Substitutions in a Nanobody Directed at CutA

The target was CutA, a divalent-cation tolerance protein from Parasphingorhabdus, and the binder was a 124-residue nanobody.

Target sequence: MTGSLSLIYSTFGSEEEARDVAKTLLLEKLIACANHFPAILSQYEYQGKFHEDREFPVLFKTAPELVKPAGERLLGLHSFDTPAVLHWQVEASNPGYEKWLLGQLIKPPR

Starting nanobody: DVQLVESGGGLVQPGGSLRLSCAYSGSIFSIIVIDWYRQAPGKERELVAGILILLDSNADSTNYADSVKGRFTISRDSAKNTVYLQMNSLKPEDTAVYYCNARRVRDGVEYEYWGQGTQVTVSS

This is the structural model for those sequences.
Amino acid sequence: MTGSLSLIYSTFGSEEEARDVAKTLLLEKLIACANHFPAILSQYEYQGKFHEDREFPVLFKTAPELVKPAGERLLGLHSFDTPAVLHWQVEASNPGYEKWLLGQLIKPPR
Amino acid sequence: DVQLVESGGGLVQPGGSLRLSCAYSGSIFSIIVIDWYRQAPGKERELVAGILILLDSNADSTNYADSVKGRFTISRDSAKNTVYLQMNSLKPEDTAVYYCNARRVRDGVEYEYWGQGTQVTVSS
Repeated sequence: MTGSLSLIYSTFGSEEEARDVAKTLLLEKLIACANHFPAILSQYEYQGKFHEDREFPVLFKTAPELVKPAGERLLGLHSFDTPAVLHWQVEASNPGYEKWLLGQLIKPPR
Repeated sequence: DVQLVESGGGLVQPGGSLRLSCAYSGSIFSIIVIDWYRQAPGKERELVAGILILLDSNADSTNYADSVKGRFTISRDSAKNTVYLQMNSLKPEDTAVYYCNARRVRDGVEYEYWGQGTQVTVSS
């Protein structure tokens, strides 16, 4: 599996922040697409206390070569102290979609 | 806009070293991609090395052509807005005009800029 595209997953404290961050990354051509999901319930323990929070997930789509700069930019824009910024590589089954997606991105160093 | 000033070319013996500099200036917000290309007489221009710079981060992304990997190193000095190409173990086949190329994005549009080139000659 060669992994021609990359997905980045993060969650935000508000829909407004999620939309603003995604727009910034799109306009900088670090991502080609952002899929916004309905709010989720996040359960976790922090500082010895159990938490349940409403968070807004976004799935960002980019190229493997851009995952590092896109992730760093996302971290710099994110309001959380310790945001989740997770990524993985995928294959695209649709070559037309793959070509379109890669064509939306800033050309990385080769 | 972005302006590029190249320096550091010259004549060097085989096995020697040179460091090329590409100073970039202008309104650069967050991201700039700097590539070094070269063109030998009678040959097509080819990519040598590149760096993607996040201006407020140390998370640079670099890449190299196979023919220079292990001998050339691309780097930057944020304080001087300069990208360097350190060329070690130079060979006669590295003789070429070296060009700095910059790309940046503004409002979803990618812009490209070229330097004037600097000659590198490797010969005894």

The site on the target comprised L27 to L30, a helical stretch from L66 to R73, and the tail from L105 to R110. Both chains are numbered sequentially, without an antibody numbering scheme. Every structure and outcome described here was computed, not measured. Each round altered the best design so far, called the reference, and substitution positions always refer to the nanobody.

1. Swapped into the reference, L to M at position 52 and G to I at position 108 impaired predicted binding. In CDR2, L52 had rested against target P69 and P109, while the backbone of CDR3 residue G108 had hydrogen-bonded to that of target L27. The variant could not be placed reliably, and neither substitution could be blamed alone.

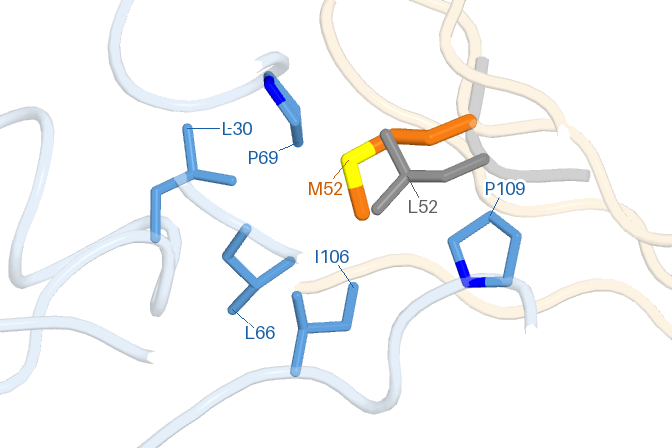
L to M at position 52 near target L30, L66, P69, I106 and P109, with the old side chain gray, the new one orange and target residues blue. Throughout, dashed lines are the polar contacts of just the one model drawn; the text counts only contacts that most of the models share.

2. Introducing V to I at position 33 greatly raised predicted binding. This CDR1 residue kept its contact with target I106 but left P109. Nanobody Y37 and E110 gained hydrogen bonds to the backbone of target R110 and K107, respectively, and nanobody L54 reached target E72. The extra methylene may have seated the interface better. This variant became the reference.

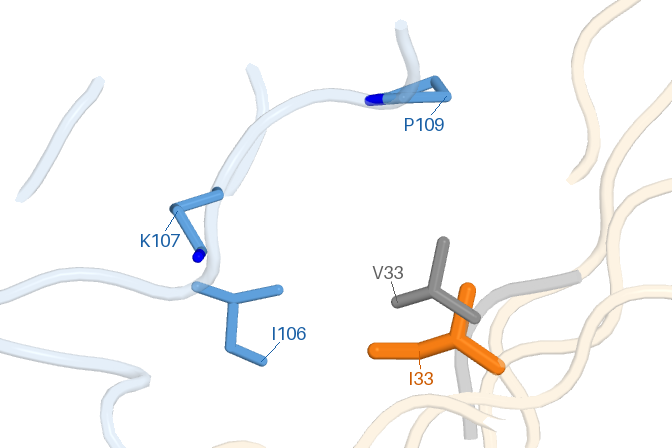
V to I at position 33, with target I106, K107 and P109.

3. Judged against the reference, the variant with I to M at position 31 had a predicted hold that was neither firmer nor looser. In CDR1, methionine retained the contacts with target E28 and L30 and added I106, while nanobody S57 gained a hydrogen bond to target E72. These additions brought no clear benefit, and isoleucine stayed.

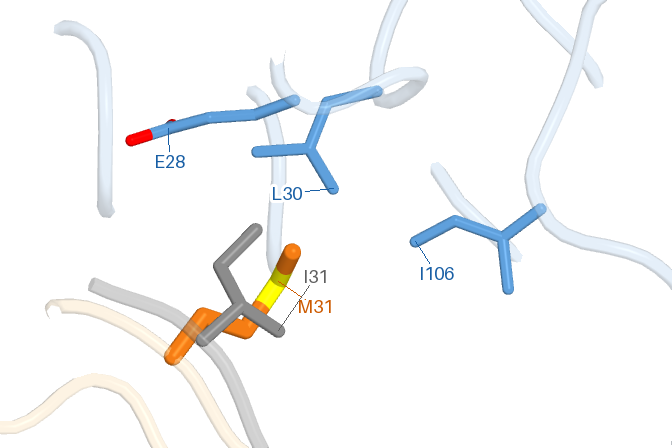
I to M at position 31, with target E28, L30 and I106.

4. With L to K at position 54, the prediction was much looser binding. L54, in CDR2, had lain against target E72 and R73, and no dependable arrangement emerged with lysine. Although lysine could in principle pair with the glutamate, a positive charge beside the arginine may have been a poor replacement for a nonpolar group.

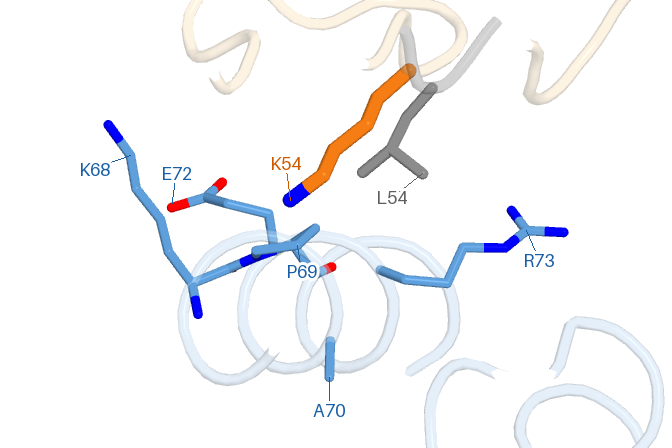
L to K at position 54, overlaid on the reference pose, with target K68, P69, A70, E72 and R73.

5. Placed in the reference, L to S at position 52 severely impaired predicted binding. Leucine had covered target P69, and the serine variant's placement was uncertain. A small polar side chain probably offered too little nonpolar surface to the proline ring.

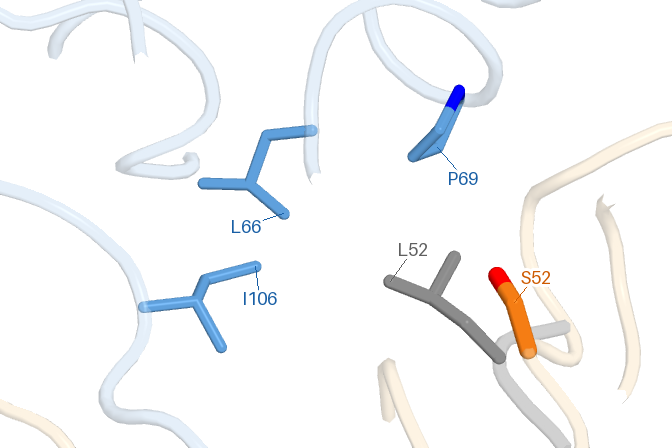
L to S at position 52, overlaid on the reference pose, with target L66, P69 and I106.

6. Introducing V to N at position 105 and D to W at position 107 sharply lowered predicted binding. In CDR3, V105 had nestled against target E28, K29 and I106, whereas D107 only grazed target L27. No trustworthy complex was obtained. Either a partly buried amide or a bulky indole could have been responsible.

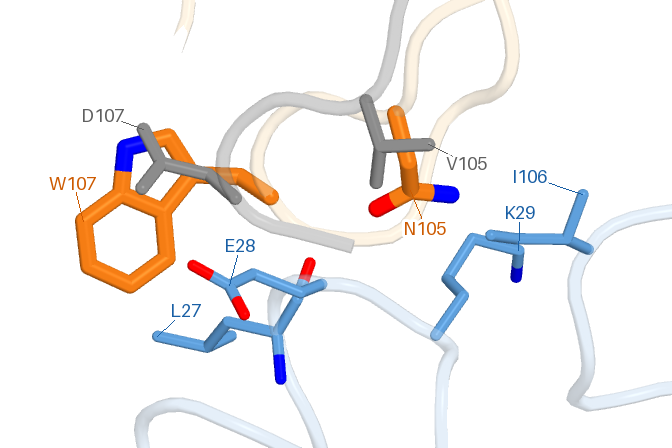
V to N at position 105 and D to W at position 107, overlaid on the reference pose, with target L27, E28, K29 and I106.

7. Relative to the reference, S to T at position 30 and S to F at position 57 gave a looser predicted hold. CDR1 residue 30 traded its hydrogen bond to target E28 for contact with R73. CDR2 residue 57, previously just brushing target E72, now lay against G76. The new contacts apparently did not compensate, though the two effects could not be separated.

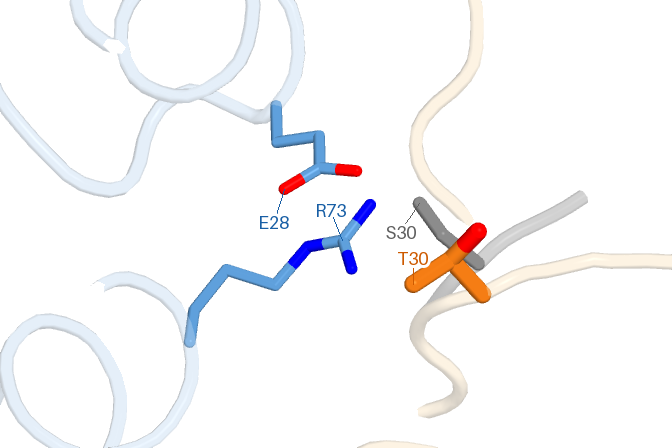
S to T at position 30, with target E28 and R73.

8. With I to Y at position 31, tighter binding was predicted. Tyrosine kept the contacts with target E28 and L30, reached I106, and hydrogen-bonded to the E28 backbone. Nanobody S57 also bonded to target E72, and nanobody R103 met target P109. Methionine had made similar side-chain contacts without benefit, suggesting that the ring or its hydroxyl mattered. This variant became the reference.

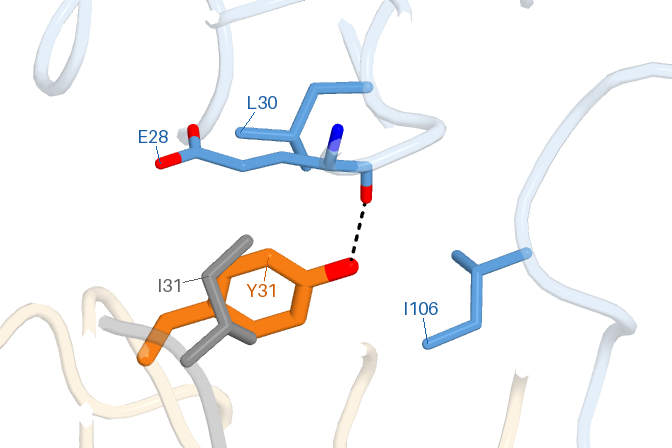
I to Y at position 31, with target E28, L30 and I106.

9. Swapped into the reference, I to Y at position 33 greatly weakened predicted binding. Isoleucine had sat against target I106, and the tyrosine variant found no convincing fit. A space that accepted valine and favored isoleucine was probably too confined for a phenol ring.

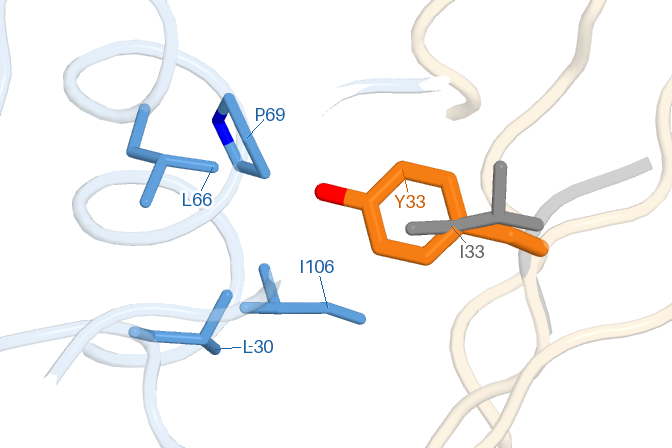
I to Y at position 33, with target L30, L66, P69 and I106.

10. Introducing V to A at position 105 left predicted binding essentially intact. Alanine still touched target E28 and K29 but no longer I106. Nanobody D107 gained a backbone hydrogen bond to target L27, and nanobody E110 shifted its packing from target K107 to K29. These adjustments may have offset the smaller side chain. Valine was retained.

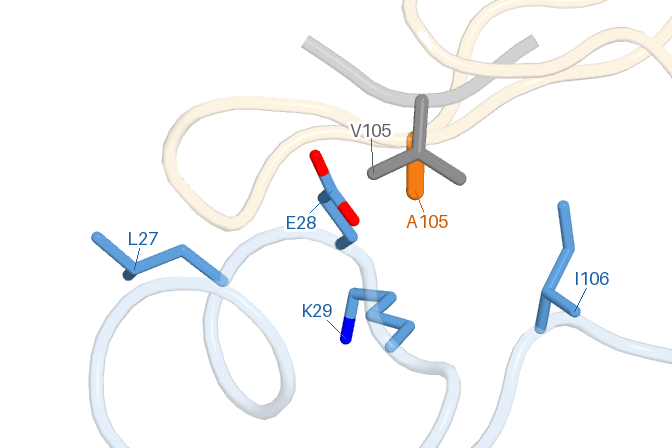
V to A at position 105, with target L27, E28, K29 and I106.

11. Compared with the reference, D to N at position 107 left the predicted hold about the same. Both side chains merely skimmed target L27, so the charge at this peripheral position seemed unimportant. The reference was unchanged.

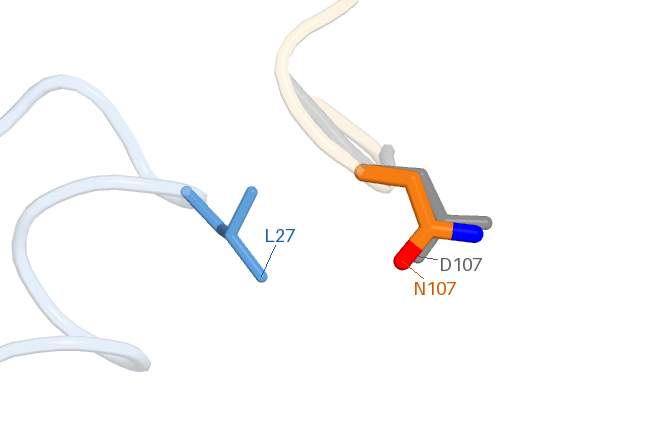
D to N at position 107, with target L27.

12. With R to E at position 103, the expectation was far looser binding. This CDR3 arginine had hydrogen-bonded to the backbone of target K107 and leaned on P109. The variant could not be positioned with any certainty. Glutamate is shorter and cannot donate a hydrogen bond to a backbone carbonyl, which plausibly explained the loss.

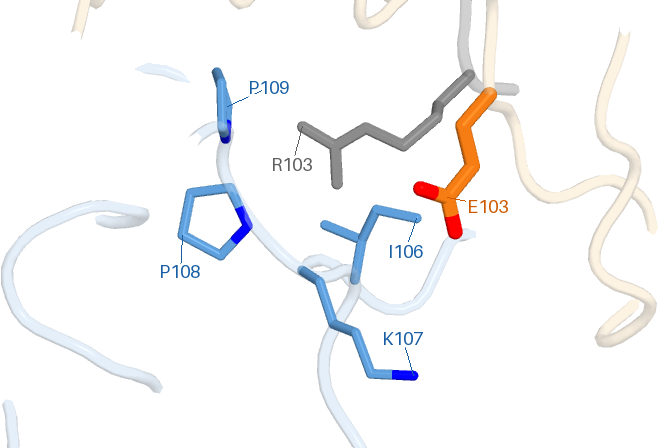
R to E at position 103, with target I106, K107, P108 and P109.

13. Placed in the reference, L to F at position 54 strongly impaired predicted binding. The ring kept target R73 and reached L30 and P69, but lost E72, and the hydrogen bond from nanobody S57 to target E72 disappeared. Its bulk may have displaced CDR2 along the helix.

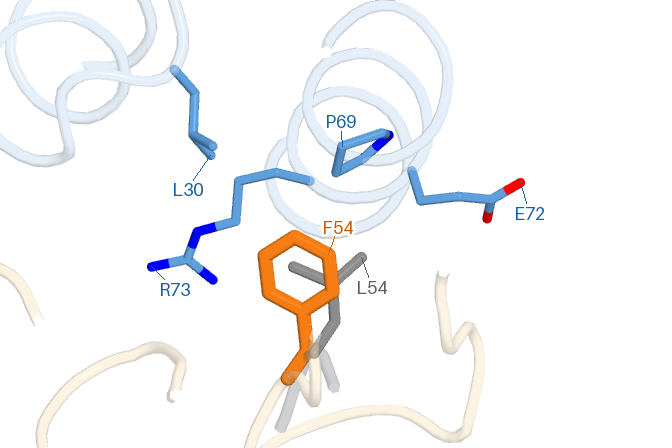
L to F at position 54, with target L30, P69, E72 and R73.

14. Introducing Y to E at position 31 lowered predicted binding drastically. Tyrosine had bonded to the backbone of target E28 and covered L30 and I106, whereas the glutamate variant had no well-supported placement. A carboxylate was probably unwelcome beside an acidic residue and a hydrophobic patch.

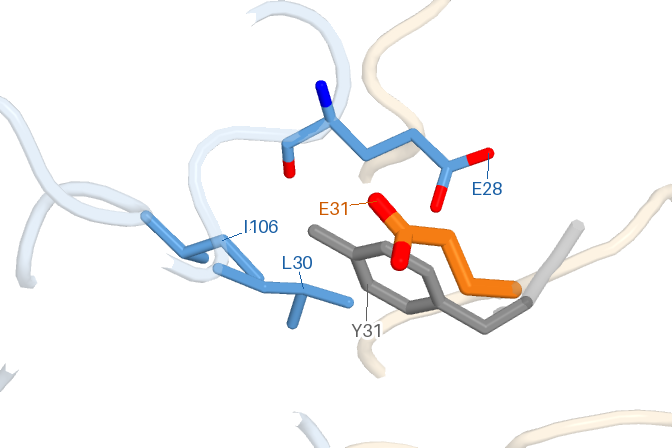
Y to E at position 31, with target E28, L30 and I106.

15. Judged against the reference, L to F at position 52 and L to V at position 54 gave a firmer predicted hold. F52 spread from target P69 to L30 and L66, while V54 kept E72 and R73 and added P69. Nanobody D60 and S61 engaged target K68, E110 of the nanobody moved its packing from target K107 to K29, and nanobody S30 lost its hydrogen bond to target E28. The smaller valine may have made room for the ring, but neither substitution was tested alone. This variant became the reference.

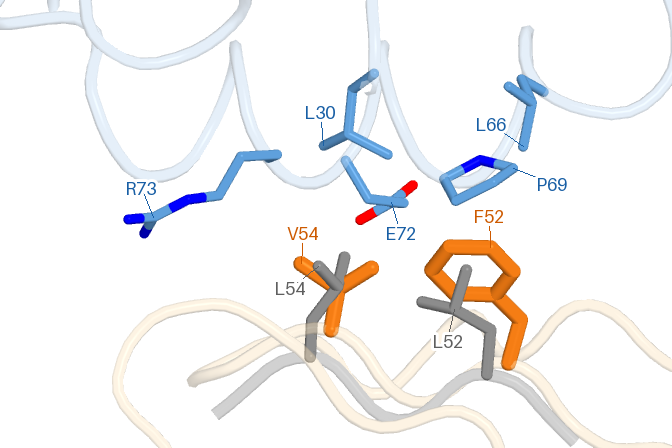
L to F at position 52 and L to V at position 54, with target L30, L66, P69, E72 and R73.

16. With F to L at position 52 and R to N at position 103, much looser binding was predicted. The ring that had spanned target L30, L66 and P69 was removed, along with the arginine that had reached the K107 backbone and P109. No credible complex resulted. Leucine had served earlier, casting suspicion on asparagine, but it had then been paired with nanobody L54, so the cause remained open.

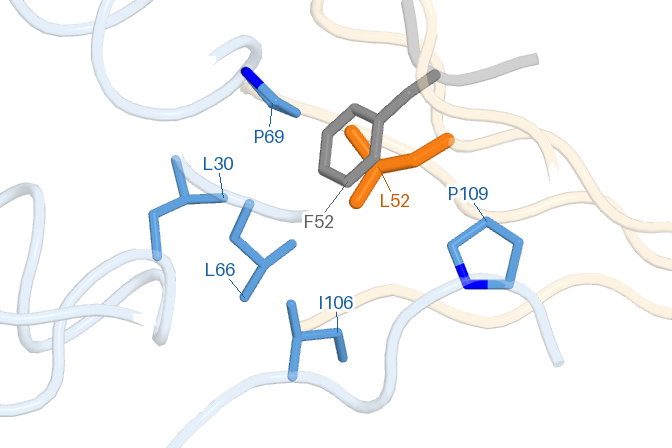
F to L at position 52, with target L30, L66, P69, I106 and P109.

17. Swapped into the reference, S to V at position 30 and Y to F at position 31 impaired predicted binding. Residue 30 moved from target E28 to R73. F31 kept the ring contacts but lacked the hydrogen bond to the target E28 backbone. Nanobody F52 gained target I106, while nanobody R103 and E110 lost target P109 and K29, respectively. The loss of either hydroxyl could have contributed.

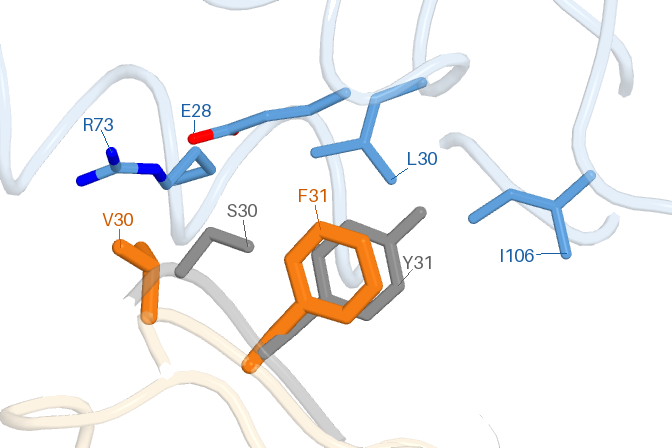
S to V at position 30 and Y to F at position 31, with target E28, L30, R73 and I106.

The best design was that of round 15, carrying Y31, I33, F52 and V54. It was predicted to bind far better than the starting nanobody, and its interface was modelled with confidence.

Final nanobody: DVQLVESGGGLVQPGGSLRLSCAYSGSIFSYIIIDWYRQAPGKERELVAGIFIVLDSNADSTNYADSVKGRFTISRDSAKNTVYLQMNSLKPEDTAVYYCNARRVRDGVEYEYWGQGTQVTVSS

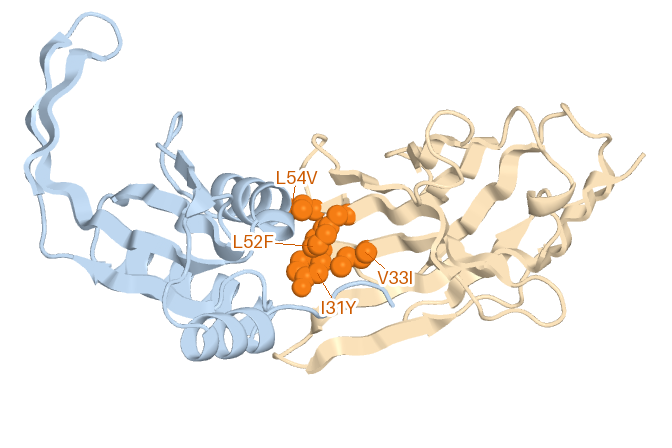
The final complex, with the target pale blue, the nanobody pale orange and side chains that differ from the start as orange spheres.

The predictions favored a nanobody that covered the hydrophobic surface of target L30, L66, P69 and I106 with carefully sized side chains. They preferred tyrosine at position 31, bonded to the target E28 backbone, isoleucine at 33, and phenylalanine at 52 paired with the compact valine at 54. Polar contacts held the target's tail: nanobody R103 and Y37 bonded to its backbone, while nanobody E110 and E112 formed salt bridges with target K107 and R110, respectively. Alanine at position 105 and asparagine at 107 were tolerated.

The predictions disfavored glutamate at positions 31 and 103, tyrosine at 33, serine at 52, and lysine or phenylalanine at 54. Replacing serine with a branched residue at position 30 also fared poorly, although it was tested only alongside other substitutions.